The target is TsaE, a tRNA threonylcarbamoyladenosine biosynthesis protein from Rhodobacterales.

Target sequence: MANSRTVQFDSPEQTAIYAAKLANNLAAEDIILLNGNVGAGKSYFCRALIQSVLQFEEDIPSPTFTLVQQYDTEIGELWHADLYRLSDPSEVIELGLLDAIESATILIEWPDQITDFLPNSALNINISASGHETRVFHFSWTNKKWDEKLPGHE

Starting nanobody, numbered sequentially along the chain: QVQLQESGGGLVQPGGSLTLSCAASGYTELILGMGWFRQAPGKENEGVAAINVFRGSTTYADSVKGRFTISRDNAKDTVYLRMNSLKPEDTAIYYCASKVLDYRTVTSETYWGQGTQVTVSS

The predicted pose of the binder on its target:
Amino acid sequence: MANSRTVQFDSPEQTAIYAAKLANNLAAEDIILLNGNVGAGKSYFCRALIQSVLQFEEDIPSPTFTLVQQYDTEIGELWHADLYRLSDPSEVIELGLLDAIESATILIEWPDQITDFLPNSALNINISASGHETRVFHFSWTNKKWDEKLPGHE
Amino acid sequence: QVQLQESGGGLVQPGGSLTLSCAASGYTELILGMGWFRQAPGKENEGVAAINVFRGSTTYADSVKGRFTISRDNAKDTVYLRMNSLKPEDTAIYYCASKVLDYRTVTSETYWGQGTQVTVSS
């Protein structure tokens, strides 16, 4: 049975706070899929999420242009993939992203080309803008674990 | 911007106890974690204890495990370092630190207190 929730964030600050709360409920085998137009806020959300779980004394990660970036975090291994420029789904397989599912938390922007390879347990997020600083997040999931992992919206 | 105010330092005998506190003020909603560092004379700065604001998980330097406890009062944005079984080698200036997410650039910054002296001597 599918579940969904829509949350409006009236500022980037509200988005960042929610990302930090969600991040600290994540663990290995958790997958988050992010959809939305360019500039909707996918990368912003992912970066806020990752920053909130980096080790206290670790350096701020440098910007990168790779398809996949891997982090050692307070919640374990985390992979962040941006598939906007993906040419062929086999590139994702060769990078080991699918193998990492069992051992890591995975965030995927622009997941369309690989959705068929992913387990049904993933959380789906669709982000749209509703003004200059307002963003609307539509969360959807079928695995009941997300009932408890998604923070209350405040 | 976050400001940190430490208190609770002082002179204590070996085997004694002391509790340090650090109050955060300013824009504290994006504090990700807080912790304590120390610097003894002639030594490098050393991480002592840290606490994650959201998970409440704690970490400790090996040299203080079992003797020191970090805790946090969420309502007051204050962390405490309870130090038991103090030894002369714990003598140092203790600094509070907070890791804060800058929501504009999506980077984190560390803010530091001014330090408080702890001296363990008979």

All structures here are modeled, so every effect on binding is a prediction and not a measurement.

The first variant is G33R/E109W. Gly33 in CDR1 grazes the target's Phe56, and Glu109 in CDR3 has no stable contact. Predicted affinity decreases sharply, and the starting design remains the parent sequence. The model cannot place the variant reliably, leaving no contacts to show which bulky replacement is responsible.

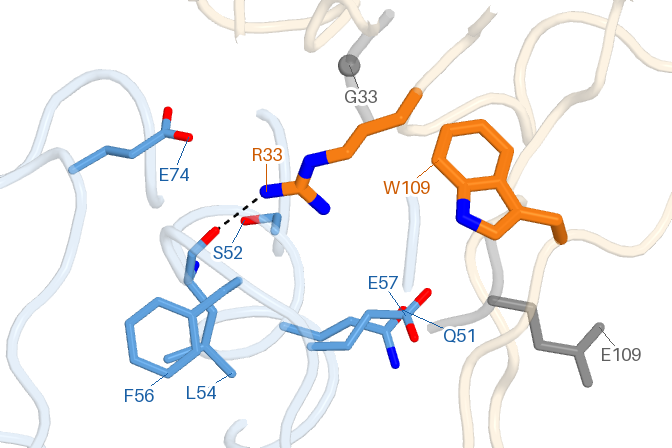
G33R/E109W near target Gln51, Phe56, Glu57 and Glu74, with old side chains gray, new ones orange and target residues blue. Throughout, dashed lines are the polar contacts of just the one model drawn; some don't hold up in repeat predictions, and the text doesn't count them.

In M34I/V100L/V106I, CDR1's Met34 skims target Phe56, while in CDR3 Val100 has no regular partner and Val106 rests against target Tyr44, Arg47 and Ala48. The swaps are predicted to be tolerated, with no real gain, and are not kept. Ile106 holds the same patch and adds backbone hydrogen bonds to target Arg47 and Gln51, but the binder's Tyr27 and Lys99 each lose one. These conservative changes seem to trade contacts evenly.

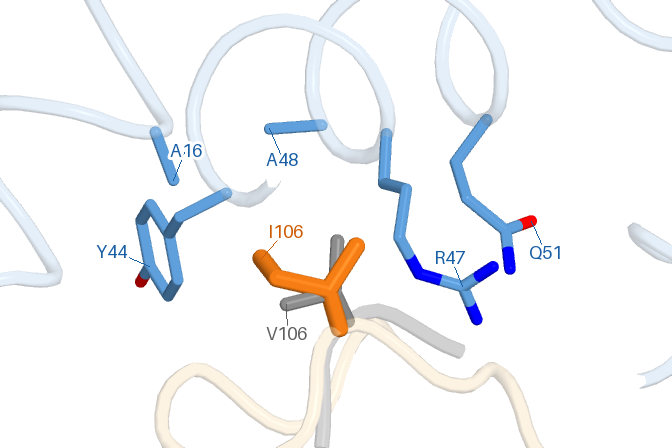
V106I beside target Tyr44, Arg47, Ala48 and Gln51.

E29Y/L32I/R55S alters CDR1's Glu29, close to the like charge of target Glu13, and Leu32, which lies against target Ser52. It also shortens CDR2's Arg55, which leans on target Asn24 and Ile75. This variant underperforms in silico. Tyr29 finds no lasting partner, Ile32 and Ser55 make only faint contact, and the binder's Phe54 leaves target Lys21 and Asn24. The lost packing may outweigh any relief of charge repulsion.

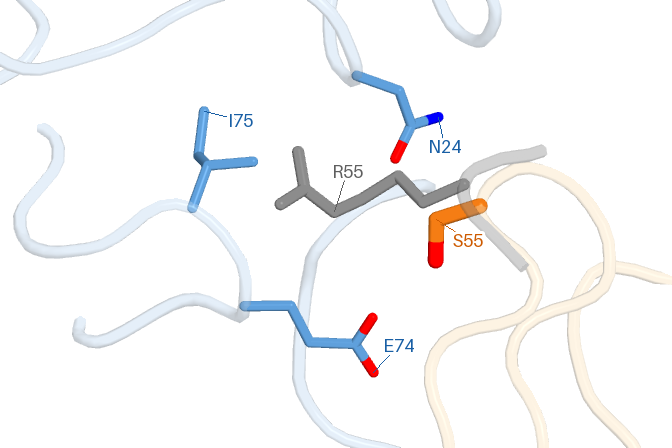
R55S near target Asn24, Glu74 and Ile75.

Y27W/L32S changes two CDR1 residues: Tyr27, which touches and hydrogen-bonds to target Glu13, and Leu32, the partner of target Ser52. By the model, the variant is far less likely to bind, and no dependable complex emerges. Tryptophan lacks tyrosine's hydroxyl and serine gives up leucine's nonpolar bulk, so either swap could contribute.

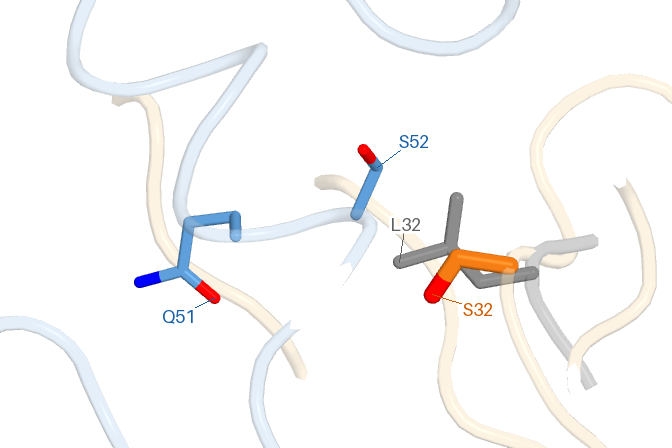
L32S next to target Gln51 and Ser52.

G33R/T107R puts arginines in place of Gly33, in glancing contact with target Phe56, and CDR3's Thr107, which just reaches target Gln51. It comes out ahead in the prediction and becomes the parent sequence. Arg33 forms a salt bridge with target Glu74 and a hydrogen bond to the backbone of target Leu54, while Arg107 pairs with target Asp59. Matching these acidic residues plausibly outweighs the packing that binder Phe37 and Ala97 lose at target Phe56. Since Arg33 is accommodated here, E109W becomes the likelier cause of the first variant's result.

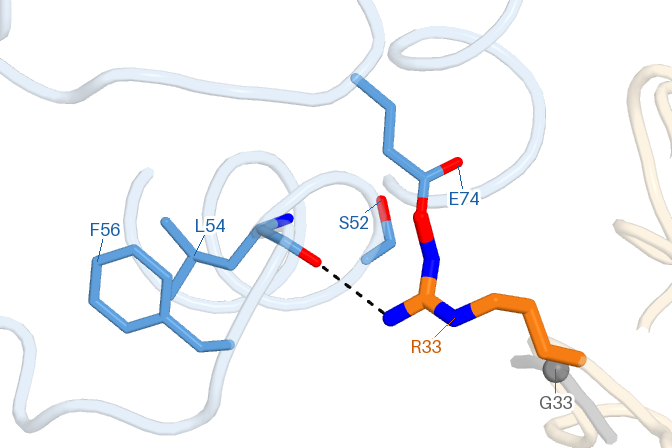
G33R among target Ser52, Leu54, Phe56 and Glu74.

L32E/L101F replaces the leucine against target Ser52 and a CDR3 leucine lying on target Ala48 and Gln51. The pair is predicted to be severely damaging. Glu32 still meets target Gln51 and Ser52, and Phe101 extends to target Ala16 and Tyr44, but the binder's Tyr103 loses its backbone hydrogen bond to Tyr44. A likely cost is burying a carboxylate where a leucine sat, though neither swap is isolated.

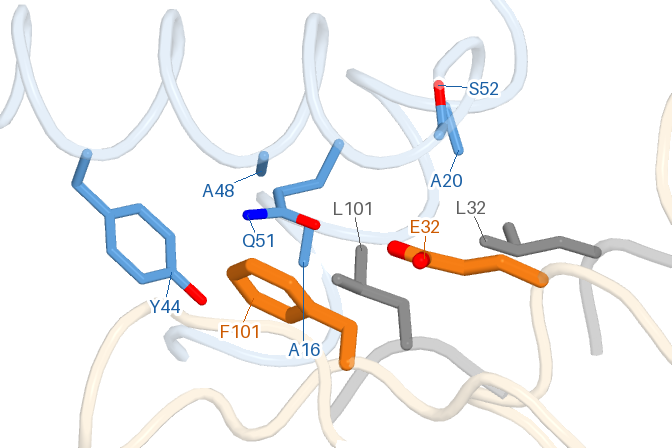
L101F and L32E facing target Ala16, Tyr44, Ala48, Gln51 and Ser52.

In N52M/S108Y, CDR2's Asn52 starts out hydrogen-bonded to target Glu74, and CDR3's Ser108 lightly touches target Gln51 and Glu57. The variant falls far behind in the prediction. Tyr108 settles against target Phe56 and Glu57 and bonds to the latter's backbone. Met52 stays beside Glu74 without the hydrogen bond, however, and binder Arg33 loses its bond to target Leu54. The added packing apparently cannot replace these polar links.

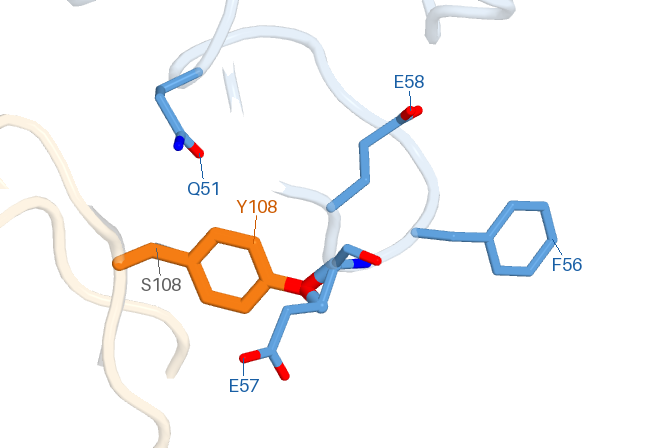
S108Y by target Gln51, Phe56, Glu57 and Glu58.

L30E/L32S/F54P removes three hydrophobic side chains: CDR1's Leu30 from target Ala16 and Ile17, Leu32 from target Ser52, and CDR2's Phe54 from target Ala20, Lys21 and Asn24. Predicted affinity drops steeply. None of the replacements holds a contact, the binder shifts position, and its Arg33 loses the salt bridge to target Glu74. Together, the original residues probably seat the nanobody on the target's helices.

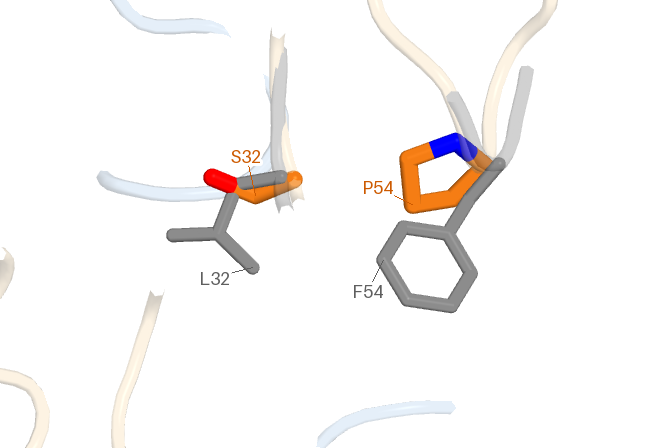
F54P and L32S, with the old binder laid onto the new pose and no target residue close enough to draw.

L30Y/Y103D changes Leu30, on target Ala16 and Ile17, along with CDR3's Tyr103, which covers target Pro12 and Glu13 and bonds to target Tyr44 through its backbone. The variant underperforms badly in silico, yielding no trustworthy binding geometry. With no contacts to inspect, one can only suspect that Asp103 is repelled by Glu13 or that Tyr30 fits poorly.

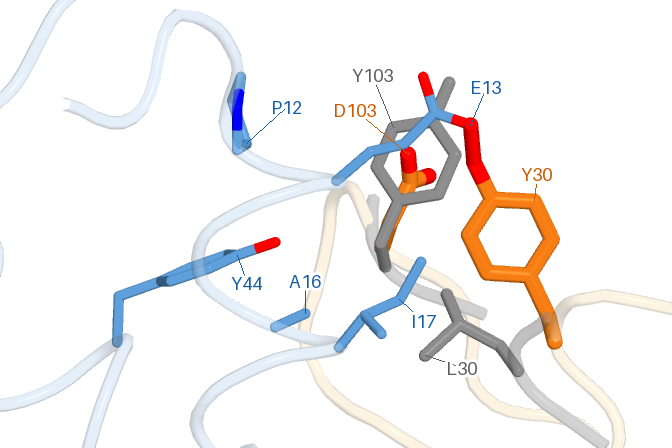
Y103D and L30Y near target Pro12, Glu13, Ala16, Ile17 and Tyr44.

In M34L/R55G/S57R, only Arg55 has a steady contact beforehand, with target Asn24; Met34 and CDR2's Ser57 have none. Predicted affinity increases, and all three swaps enter the parent sequence. Arg57 lies against target Glu74, while Gly55 and Leu34 only brush the target. Binder Arg33 and Phe37 also pick up contact with target Phe56. Moving the arginine along CDR2 may put its charge to better use near Glu74, although the swaps share the credit.

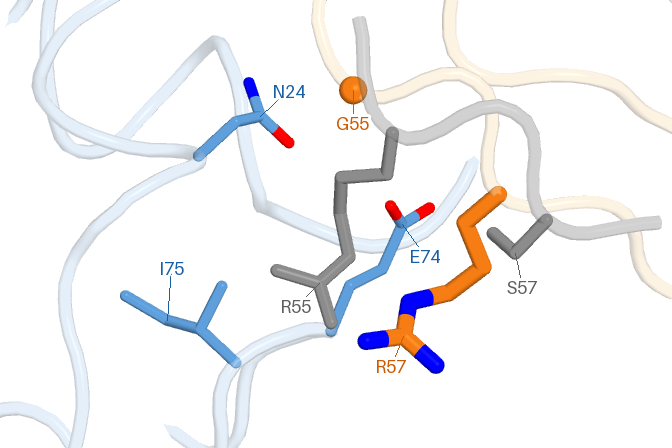
R55G and S57R near target Asn24, Glu74 and Ile75.

G55D/S98N involves two marginal contacts, Gly55 with target Asn24 and CDR3's Ser98 with target Phe56. The model makes this variant much less likely to bind. Neither new residue engages the target appreciably, while binder Arg57 leaves target Glu74 and binder Asn52 loses a hydrogen bond to the backbone of target Ser52. A negative charge may unsettle a loop that faces Glu74, but an effect of Asn98 cannot be excluded.

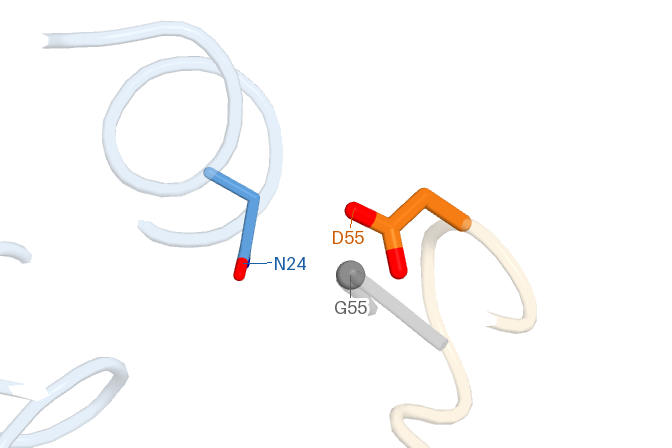
G55D beside target Asn24.

N52V/K99M/Y103N alters three well-connected residues. Asn52 bonds to target Glu74 and the Ser52 backbone. CDR3's Lys99 lies along target Phe56 and bonds to the backbone of Gln55 and Glu58. Tyr103 covers target Glu13 and Ala16, with a backbone bond to Tyr44. The combination is predicted to be highly damaging. Val52 scarcely reaches its partners, Met99 keeps only the Phe56 contact, and Asn103 still bonds to Tyr44 but leaves Ala16. The missing hydrogen bonds at 52 and 99 are a plausible cause.

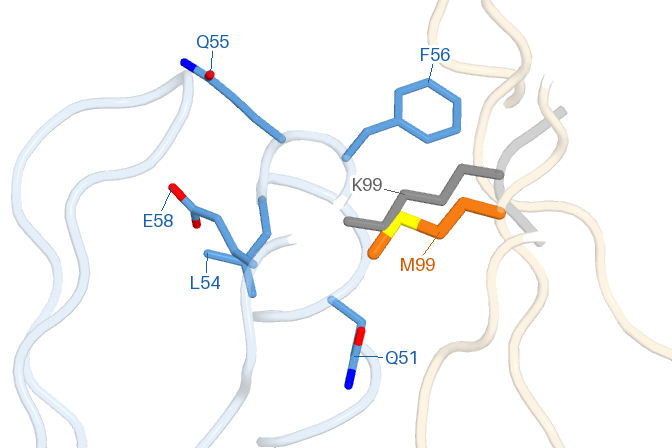
K99M near target Gln55, Phe56 and Glu58.

N52D/L101P targets Asn52, with its bonds to target Ser52 and Glu74, and Leu101, on target Ala48 and Gln51. It comes out well behind in the prediction, and the model settles on no credible complex. Chemistry offers two possible reasons: aspartate exchanges a hydrogen-bond donor for a negative charge beside Glu74, and proline constrains the CDR3 backbone.

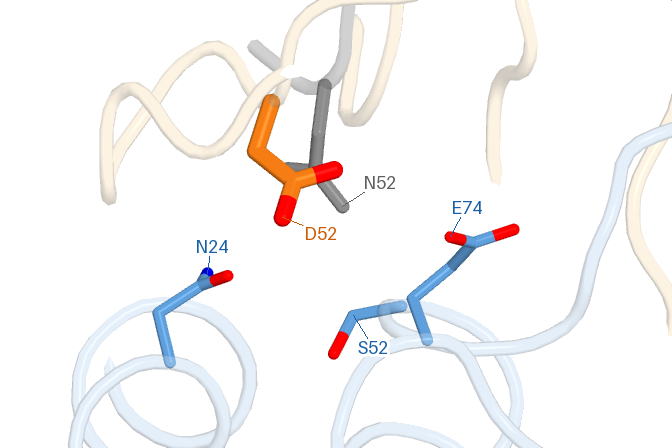
N52D near target Asn24, Ser52 and Glu74.

R33M/T110I replaces Arg33, which touches target Phe56, bonds to the Leu54 backbone and forms a salt bridge with Glu74, and CDR3's Thr110, also against Phe56. The variant outperforms the parent sequence in silico and takes its place. Met33 fits against target Val53, Phe56 and Glu74, and Ile110 covers target Phe56 and Glu57. A more hydrophobic surround for Phe56 probably helps, and the salt bridge may be dispensable because binder Arg57 can pair with Glu74.

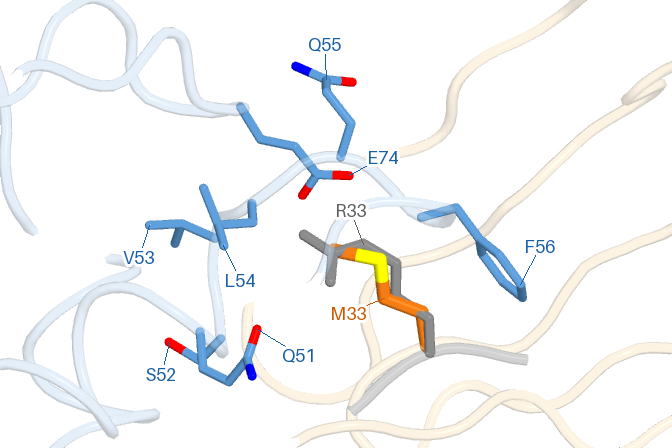
R33M among target Val53, Leu54, Phe56 and Glu74.

In L34I/L101W/V106M, Leu34 skims target Phe56, Leu101 touches target Gln51, and Val106 sits on target Tyr44, Arg47 and Ala48 with a backbone bond to Gln51. Predicted affinity is essentially unchanged, so the parent sequence stays. Trp101 spreads over target Ala16, Tyr44, Arg47, Ala48 and Gln51, but Met106 leaves Ala48 and binder Tyr103 loses its bond to Tyr44. The gains and losses seem to cancel. Position 101 can evidently take a large ring, which points to Glu32 as the likelier problem in L32E/L101F.

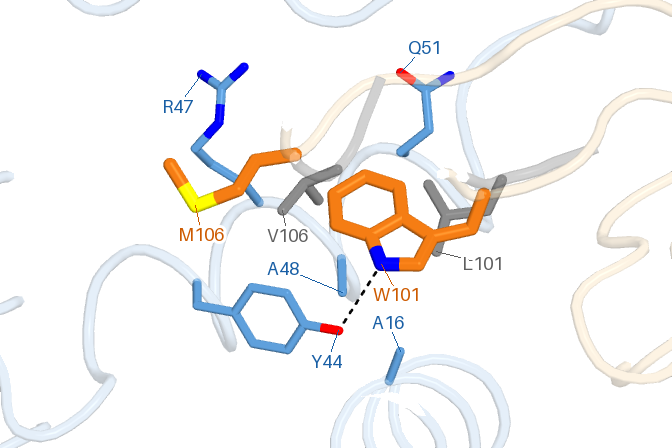
V106M and L101W against target Ala16, Tyr44, Arg47, Ala48 and Gln51.

G35W/R57K/K99M changes CDR1's Gly35, at the edge of target Phe56; Arg57, which bonds to target Asn24 and pairs with Glu74; and Lys99, which touches target Phe56 and bonds to the backbone around it. By the model, binding becomes far less likely. Trp35 reaches Phe56, but the binder moves and its Met33 and Phe37 lose that ring. Lys57 makes neither of arginine's polar links, and Met99 slides toward target Gln51, Leu54, Asp59 and Ile60. Tryptophan may crowd the space for Phe56 while the other swaps release their hydrogen bonds.

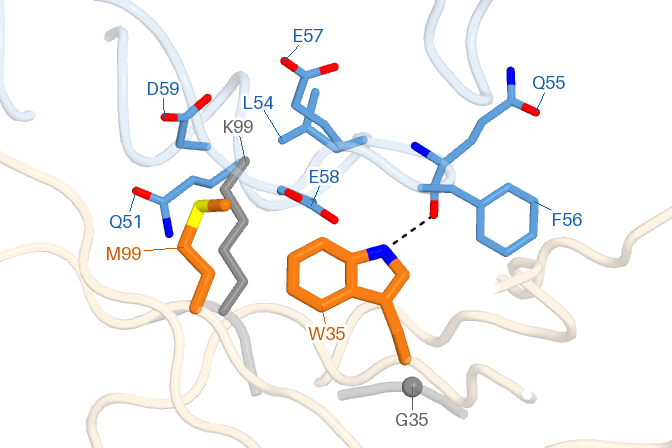
K99M and G35W near target Gln51, Leu54, Gln55, Phe56 and Asp59, with the old binder laid onto the new pose.

The best design overall carries G33M/M34L/R55G/S57R/T107R/T110I. It comes out far ahead of the starting design in the prediction, with a confidently modeled interface.

Final sequence: QVQLQESGGGLVQPGGSLTLSCAASGYTELILMLGWFRQAPGKENEGVAAINVFGGRTTYADSVKGRFTISRDNAKDTVYLRMNSLKPEDTAIYYCASKVLDYRTVRSEIYWGQGTQVTVSS

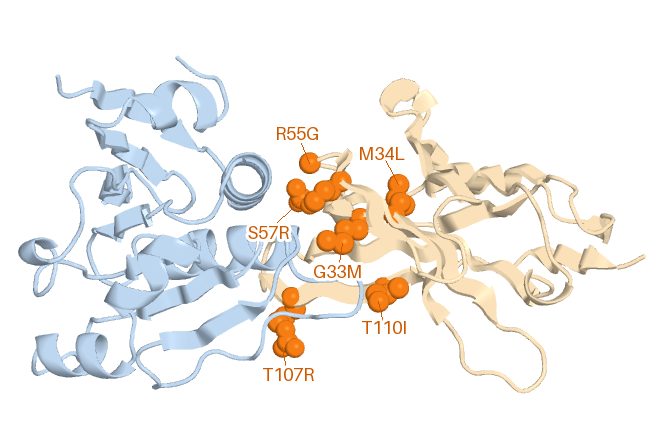
The whole final complex, with the target pale blue, the binder pale orange and side chains that differ from the start as orange spheres.

On this target, the predictions favor a largely nonpolar enclosure for target Phe56, built from binder Met33, Phe37, Ala50, Ala97 and Ile110. Lys99 completes it, lying along the ring while bonding to the target loop's backbone. Around it, they favor donors and positive charges facing the target's acids: Asn52 and Arg57 at Glu74, and Arg107 and Ser108 at Asp59.

The target's helices are best served by hydrophobic and aromatic side chains. Binder Leu30 covers Ala16 and Ile17, Leu32 covers Gln51 and Ser52, Phe54 covers Ala20 and Lys21, and Tyr103 covers Glu13 and Ala16. Binder positions 101 and 106 accept larger residues such as tryptophan and methionine, though without predicted gain.

The predictions disfavor variants that replace Leu32 or Asn52, remove the amine of Lys99, or shrink Tyr103. They also argue against acidic residues at binder positions 30, 32, 52, 55 and 103, proline at 54 or 101, and tryptophan at 35 or 109. Every swap was tested alongside others, so these preferences are inferences, firmest where several variants agree.